Designing an antibody against pyrimidine/purine nucleoside phosphorylase

The target is pyrimidine/purine nucleoside phosphorylase: MSQFENVTIIKKANVYYDGKVTSRSILFQDGSKKTLGILMPGQYDFGTDEKEIMEILDGELLVKLPGQEVWSEIKGGQSFEVPAKSRFQMDVKKISDYCCSYIQNS

The starting antibody Fv, numbered sequentially along each chain, is: VH: QVQLKQSGPGLVAPSQSLSITCTVSGFSLTDDLVSWVRQPPGKGLEWLGVIFVSGDTYYNSALKSRLTISKDNSKSQVFLKMNSLQSEDTARYYCASDSSSTFAMDYWGQGTSVTVSA VL: DVLMTQSPLSLPVSLGDQASISCRSSQSLLSHDGSYRLEWYLQKPGQSPKLLIYKGSKRNSGVPNRFSGSGSGTDFTLKISRVEAEDLGVYYCFQDRVSPPTFGGGTKLEIK

Folding the sequences together gives this model.
């Protein structure tokens, strides 16, 4: 089981889509940020400022990535990458547990 | 140093098409998106659409059947085409870009005044 | 589409006064990264719009600190601590959380 050590956790949760999507921000000592959260079944659309790595720890969803016309299936233990300054859509089939990493461009 | 320079016709007959070119400098269309906004005389701003780095486009819901946004990365040009113009499409048309990691429209073109008259 | 409602429609002030402009969205503007996808623009007479505030509260480069943005969820406020003549014009809020992005109707800041 993976874990984070020596991090700052922002206590107040981020809540979206009437509670169907949640996250909490995790701040690392090197200045990087991740969010941990839950996706309930449903359809969601998000924009990105930074490049994101979406790790699905458990669950099942379809994702439509920028520049692609088809949806990709993602299950627990898999991840996907979303470019900076783009939008992506998810169709969540099962409650999904996720970690999102925010990657600054060099 | 980021600049957006617009060109295109100022007078368009009803039912005809509008084409405006936005030429960008100071950044690459492979790195940033470009949005289009219009403003009818004496009225507020209306968002028209966006073209992302990937080439994906998103449009104003009411106008999407008449709008096409495209780009040529090698020429640093973004194109707005709108079909079937009517008098209510008379407006100043702007292109804008975001040079930061936000979707905020940080840099704006000078605008193209478009009049649709019978 | 997300409706953005601004108030007041017109705000007459004296120079040096504080000004406060409200923007309310029909949906929450909170994004998965914890940011609020709300911007404020000023359009001075005869000019292209100018970005003042992004992510609800962050000042764009070159914007004086007398401008401040605040708010969360669906309710946002732009404040000007001491209005100067160069601040006159129309202020627009703008959301890019829900596609398609939408502008508010505008608030005209004018001298009494």
């Amino acid at each position: 089981m993976s874990q984070f050590e020596n991090v700052t956790i922002i206590k107040k949760a981020n809540v979206y889509y009437d509670g169907k999507v949640t996250s909490r921000s995790i701040l690392f000592q090197d200045g990087s940020k991740k969010t941990l959260g839950i996706l309930m079944p449903g359809q969601y659309d998000f924009g990105t400022d930074e490049k994101e790595i979406m790790e699905i720890l458990d669950g099942e969803l379809l994702v439509k990535l920028p520049g692609q016309e088809v949806w990709s299936e993602i299950k627990g233990g898999q991840s996907f990458e979303v470019p900076a300054k783009s939008r992506f859509q998810m169709d969540v089939k099962k409650i999904s547990d996720y970690c999102c990493s925010y990657i600054q461009n060099s | 140093q980021v600049q957006l320079k617009q060109s295109g016709p100022g007078l368009v007959a009803p039912s005809q098409s509008l084409s405006i070119t936005c030429t960008v400098s100071g950044f690459s269309l492979t790195d940033d998106l470009v949005s289009w906004v219009r403003q009818p005389p004496g009225k507020g701003l209306e968002w028209l659409g966006v073209i992302f780095v990937s080439g994906d486009t998103y449009y104003n819901s009411a106008l999407k059947s008449r709008l096409t946004i495209s780009k040529d990365n090698s020429k640093s040009q973004v194109f707005l085409k709108m079909n079937s113009l009517q008098s209510e499409d008379t407006a100043r048309y702007y292109c804008a870009s975001d040079s930061s990691s936000t979707f905020a429209m940080d840099y704006w073109g000078q605008g193209t005044s478009v009049t649709v008259s019978a | 589409d997300v409706l953005m409602t601004q108030s007041p429609l017109s705000l007459p002030v004296s120079l040096g006064d504080q000004a406060s402009i409200s923007c309310r969205s029909s949906q929450s503007l909170l994004s998965h990264d914890g940011s609020y996808r709300l911007e404020w623009y000023l359009q001075k007479p005869g000019q292209s719009p100018k970005l003042l505030i992004y992510k609800g509260s962050k000042r764009n480069s070159g914007v004086p600190n007398r401008f401040s943005g605040s708010g969360s969820g669906t309710d946002f406020t732009l404040k000007i601590s001491r209005v100067e003549a160069e601040d006159l014009g129309v202020y627009y809020c703008f959301q890019d959380r829900v596609s398609p992005p939408t502008f508010g109707g505008g608030t005209k800041l004018e001298i009494k």

Every structure and binding change here is a computer prediction, not a measurement.

With S to G at position L:31 and R to M at position L:37, predicted binding weakens sharply. (L: marks the light chain and H: the heavy, while target residues have no prefix.) In the starting design, L:S31 only grazes Y16, F46 and G47, but L:R37 forms a salt bridge with D49. The mutant has no reliable bound structure. Methionine cannot pair with a charge, which makes the bridge the likelier loss.

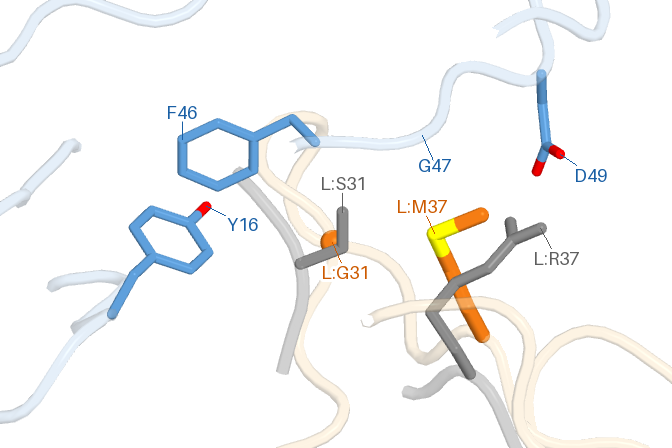
S to G at L:31 and R to M at L:37 near Y16, F46, G47 and D49, with old side chains gray, new ones orange and target residues blue. Each close-up shows one of several predicted models, with close polar atoms joined by dashes; the text goes by what most predictions agree on, which may be fewer bonds.

The next mutant adds D to H at position H:56 and G to E at position L:34 to the starting design, and is predicted to be much the weaker binder. H:D56 rests against P66 and hydrogen bonds to the G67 backbone, while L:G34 brushes N14 and Y16. Histidine may spoil that bond, or glutamate may crowd its neighbors, but the mutant docks too uncertainly to tell.

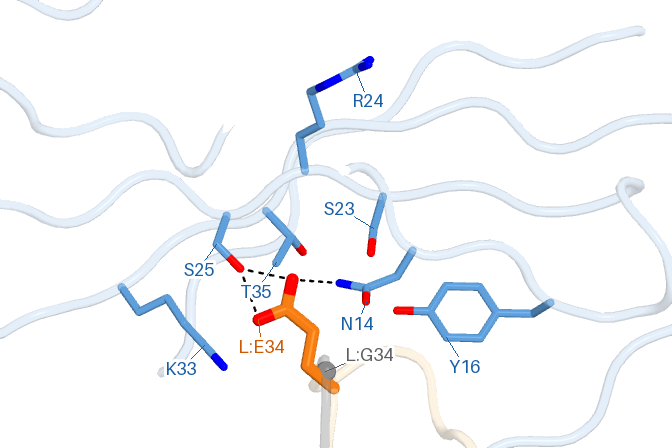
G to E at L:34, with N14, Y16, S25 and K33.

If D to E at position L:33 and R to L at position L:37 are made, the antibody is expected to bind far worse. L:D33 bonds to K33 through its backbone and leans on Y102, but sits near the like charge of D49. Glutamate keeps that charge, and leucine removes a positive partner for D49. Both could hurt, though no dependable complex emerges to show it.

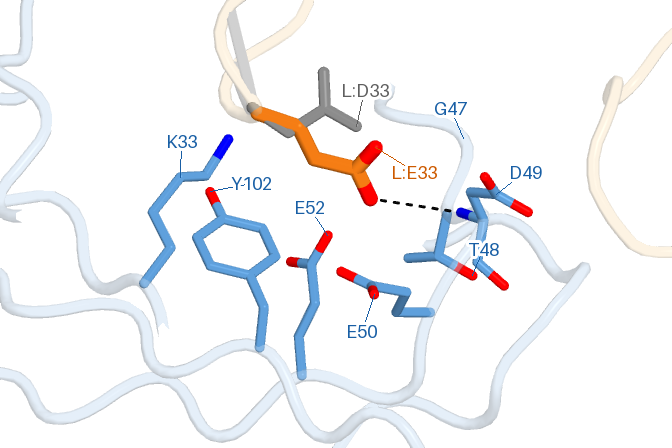
D to E at L:33, with K33, D49, E52 and Y102.

Carrying F to T at position H:52 and D to W at position H:98, the antibody is predicted to attach far less firmly. H:F52 lies across K85, S86 and R87, and H:D98 is just within reach of K85. The mutant's placement is unclear, but giving up a ring at one site and an acid near the lysine at the other could each be costly.

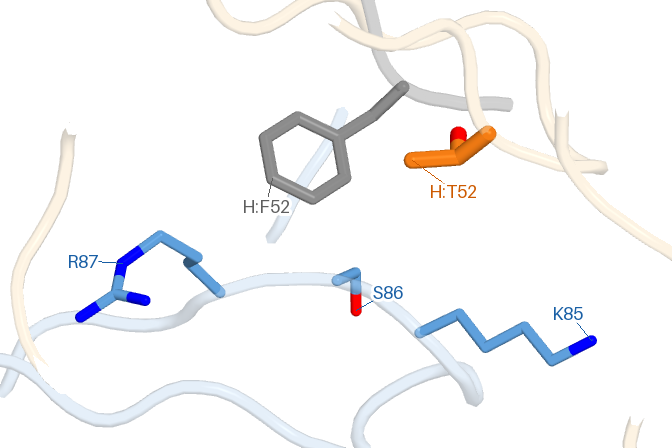
F to T at H:52, with K85, S86 and R87.

With D to G at position L:33 and V to H at position L:98, predicted binding improves. Glycine removes the negative charge near D49. Its backbone keeps the bond to K33 and takes over hydrogen bonds to Y16 and Y102 from L:H32, which loses its packing against E52 and gains contact with C100. L:V98 only skims R87, and its replacement makes no lasting contact, so the glycine is the more plausible cause. Both mutations carry forward.

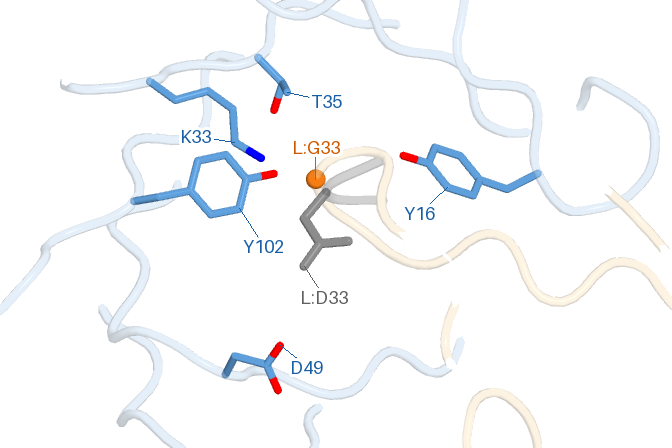
D to G at L:33, with Y16, K33, D49 and Y102.

Built from the best design so far, the mutant with D to T at position H:56 and Y to T at position H:58 is the weaker predicted binder. H:T56 preserves the hydrogen bond to G67. But H:Y58 lies against R87 and bonds to Q89, and the short threonine holds neither. H:S54 also slips off P66. The missing tyrosine probably matters, since a ring makes a good surface for arginine.

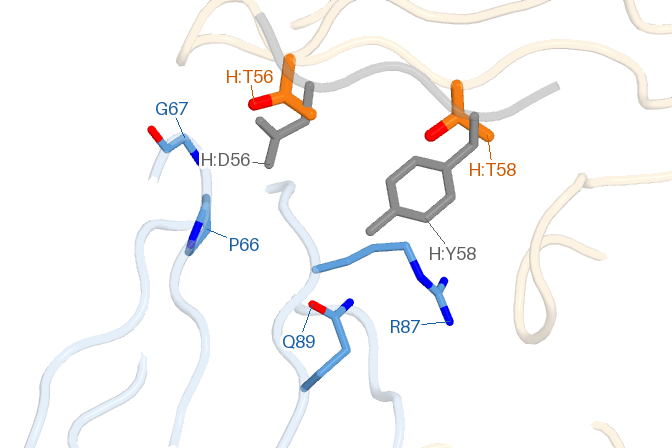
D to T at H:56 and Y to T at H:58, with P66, G67, R87 and Q89.

If Y to K at position H:58, F to L at position H:103 and D to S at position L:96 are made, the antibody is expected to bind worse. Lysine loses the tyrosine's contacts with R87 and Q89, and its charge is a poor match for arginine. The backbone bond from L:96 to R87 also goes. Leucine still touches D49 and K85 as phenylalanine does, so the damage seems to center on R87.

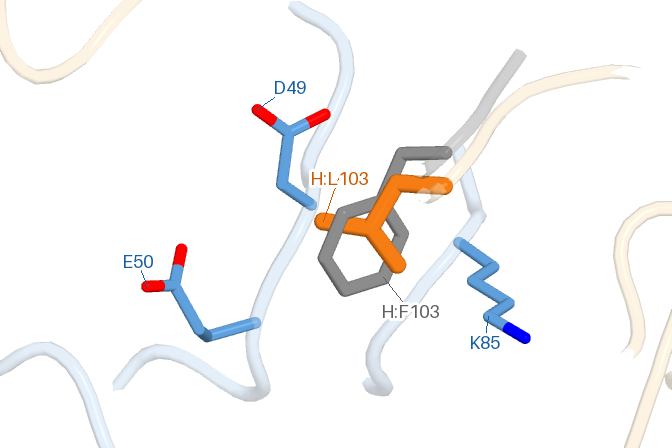
F to L at H:103, with D49, E50 and K85.

Carrying D to G at position H:31 and H to Y at position L:32, the antibody attaches far less firmly in the prediction. H:D31 has only a glancing contact with K85, whereas L:H32 nestles against F46 and C100 and hydrogen bonds to E52. The mutant finds no convincing position, perhaps because tyrosine is too long for the histidine's niche.

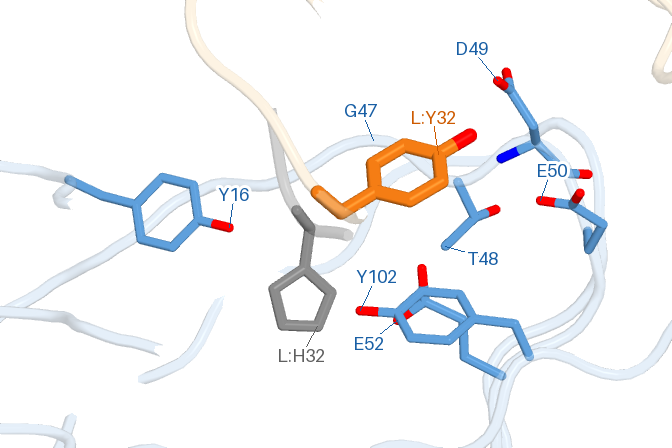
H to Y at L:32, laid onto the earlier design's pose, with Y16, D49, E52 and Y102.

With F to Y at position H:52 and V to P at position H:53, modelled binding improves. Tyrosine covers K85, S86 and R87 just as phenylalanine does, and proline lightly meets K85 where valine has no regular contact. Such small differences hardly explain the gain, though proline may stiffen the loop. Both mutations are kept.

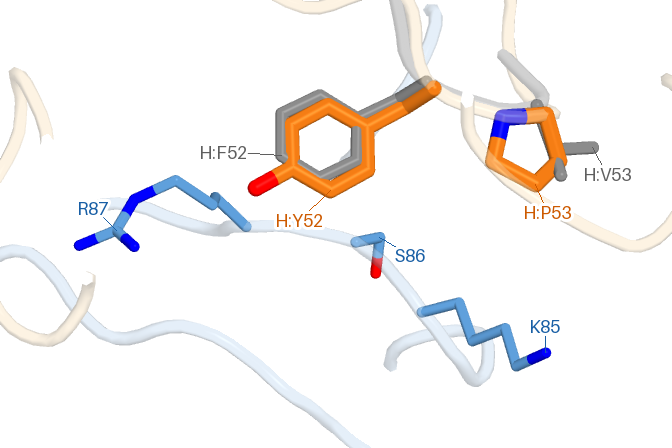
F to Y at H:52 and V to P at H:53, with K85, S86 and R87.

The mutant with D to W at position H:31, D to Y at position H:98 and S to T at position L:31 is predicted to be much weaker than the best design so far. In that design, H:D98 sits against K85 and bonds to it through the backbone, H:D31 grazes the same lysine, and the L:S31 backbone bonds to Y16. The mutant yields no trustworthy complex. Swapping acids for bulky rings around K85 is a plausible cause, as is crowding by threonine.

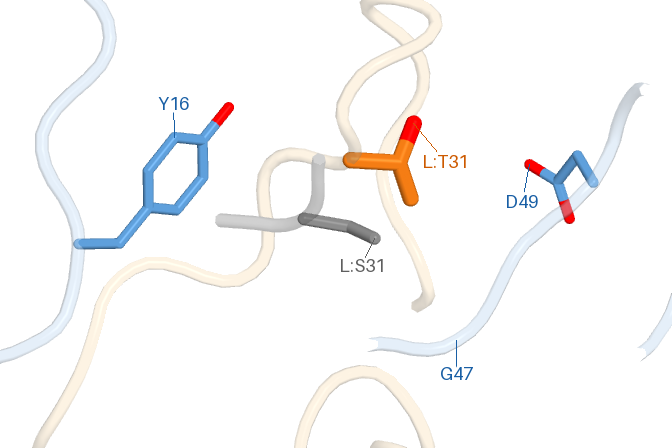
S to T at L:31, with Y16, G47 and D49.

If F to Y at position H:103 and R to K at position L:37 are made, the antibody is expected to bind better. The ring still rests on D49 and K85, and lysine keeps the salt bridge to D49. A hydroxyl may suit these charged surroundings, or lysine may fit more neatly, but the unchanged contacts do not settle it. This becomes the best design so far.

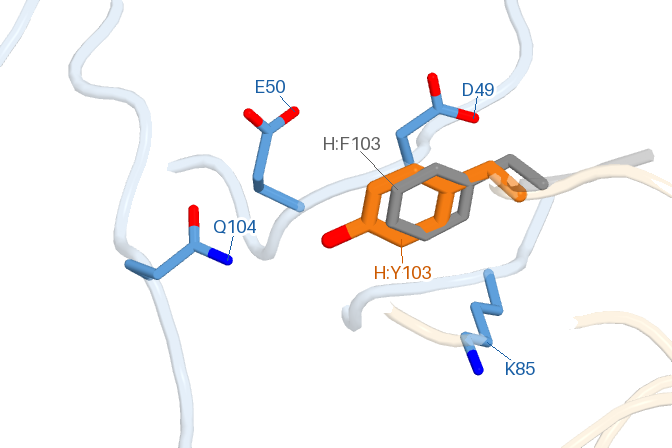
F to Y at H:103, with D49, E50 and K85.

Carrying D to L at position H:56 and G to R at position L:33, the antibody is predicted to attach far less firmly. Leucine's side chain cannot hydrogen bond to G67 as aspartate's can. Arginine adds bulk where the L:G33 backbone comes close enough to bond with Y16, K33 and Y102. Either might explain why no clear binding mode remains.

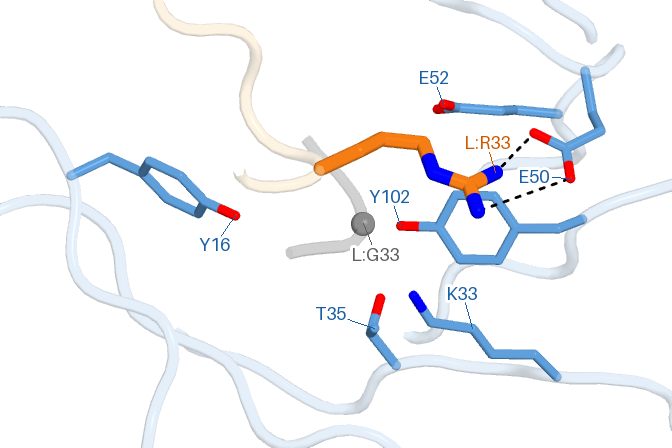
G to R at L:33, with Y16, K33, E52 and Y102.

With D to S at position H:32, Y to H at position H:52 and S to G at position L:31, predicted binding improves. The contacts mostly suggest otherwise: H:32 gives up its salt bridge to K85, the ring at H:52 retreats to S86 alone, and H:S54 leaves P66. In return, the H:D31 backbone bonds to K85, while L:G31 keeps the backbone bond to Y16. All three mutations carry forward. The same glycine is in the first mutant, which strengthens the suspicion against methionine at L:37 there.

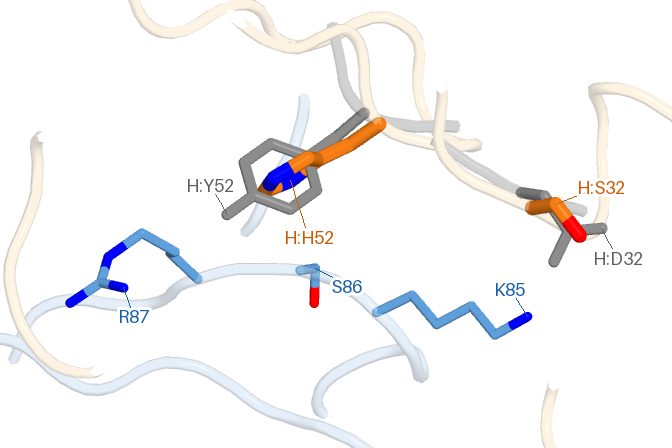
Y to H at H:52 and D to S at H:32, with K85, S86 and R87.

Made from the best design so far, the mutant with S to D at position L:35 and K to N at position L:58 is predicted to be neither stronger nor weaker. Neither original residue holds the target, and the new aspartate only brushes K33. These sites seem too peripheral to matter much, and the mutations are dropped.

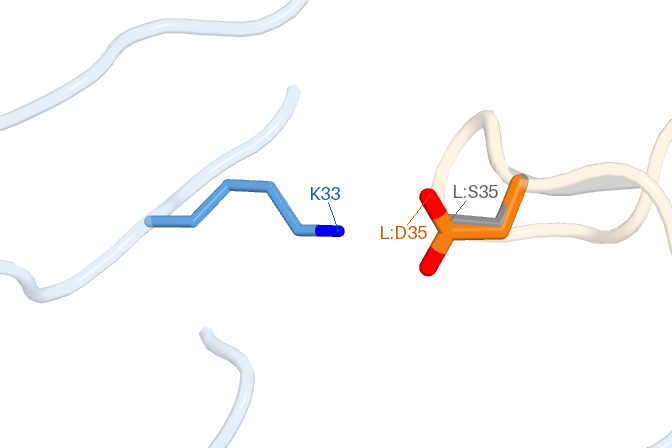
S to D at L:35, with K33.

If D to Q at position H:31, G to N at position L:34 and D to E at position L:96 are made, the antibody is expected to bind worse. H:31 keeps its backbone bond to K85, L:96 stays at the fringe of R87, and L:N34 even adds hydrogen bonds to S25 and K33. The contacts do not explain the decline, although the loop may need glycine's flexibility.

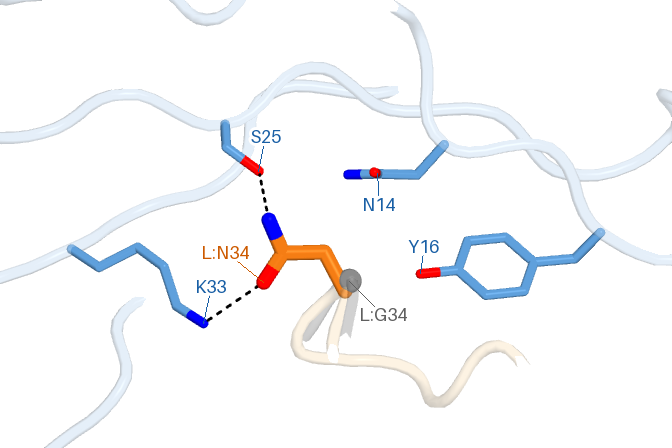
G to N at L:34, with N14, Y16, S25 and K33.

Carrying H to Y at position H:52 and N to A at position L:60, the antibody attaches with about equal predicted firmness. Tyrosine regains contact with K85 and R87, and H:S32 bonds to K85, while L:60 stays off the target. Either ring apparently serves at H:52, so histidine probably did not drive the earlier gain. The best design so far stands.

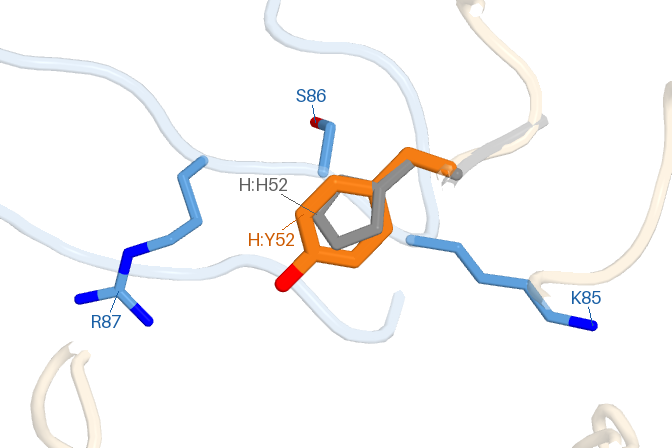
H to Y at H:52, with K85, S86 and R87.

With D to T at position H:56, Y to F at position H:103 and K to R at position L:37, predicted binding weakens sharply. Threonine loses aspartate's hold on P66 and its bond to G67, while H:Y58 leaves R87 and H:P53 leaves K85. Arginine still pairs with D49 but approaches the like charge of K85. Phenylalanine rests on D49 and E50, with a backbone bond to K85. New contacts from L:H32 to M54 and L:D96 to R87 evidently do not compensate. The mutant undoes an earlier helpful pair and alters H:56 too, so the blame cannot be divided.

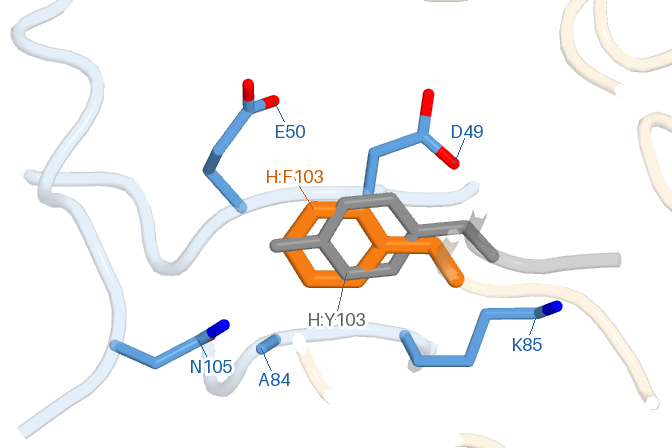
Y to F at H:103, with D49, E50 and K85.

The best design overall is the one that introduced H:S32, H:H52 and L:G31, and it also carries H:P53, H:Y103, L:G33, L:K37 and L:H98. It is predicted to bind far better than the start, with a confidently modelled interface: VH: QVQLKQSGPGLVAPSQSLSITCTVSGFSLTDSLVSWVRQPPGKGLEWLGVIHPSGDTYYNSALKSRLTISKDNSKSQVFLKMNSLQSEDTARYYCASDSSSTYAMDYWGQGTSVTVSA VL: DVLMTQSPLSLPVSLGDQASISCRSSQSLLGHGGSYKLEWYLQKPGQSPKLLIYKGSKRNSGVPNRFSGSGSGTDFTLKISRVEAEDLGVYYCFQDRHSPPTFGGGTKLEIK

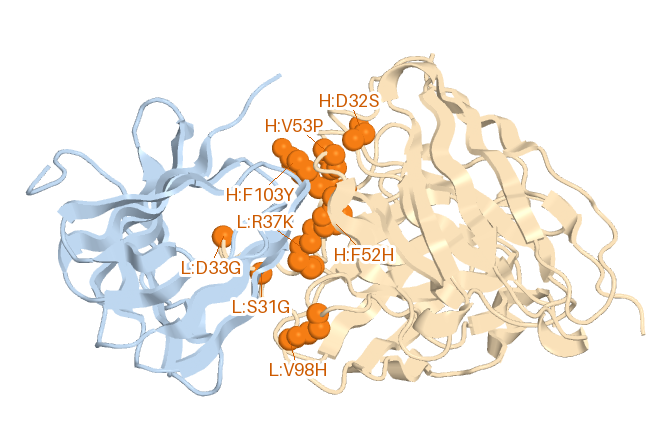
The final complex, with the target pale blue, the antibody pale orange and side chains that differ from the start as orange spheres.

Mutations always came in groups, so these preferences are inferences. The predictions favor a compact light chain loop against Y16, K33 and Y102, with glycines at L:31, L:33 and L:34 and backbone hydrogen bonds doing much of the work. L:H32 fits against F46 and C100 and bonds to E52, flanked by L:L30 on N14 and Y16 and L:R97 on D45, F46 and R87. D49 takes positive partners, here L:K37 and L:K55.

On the heavy chain, they favor an acid at H:98 and polar groups around K85, tyrosine at H:103 against D49 and K85, a ring at H:52 on S86, tyrosine at H:58 on R87, and aspartate at H:56 by P66 and G67. They disfavor bulk or negative charge at L:33, a larger ring at L:32, hydrophobic residues at L:37, large aromatics at H:31 and H:98, and the replacements tried at H:56 and H:58.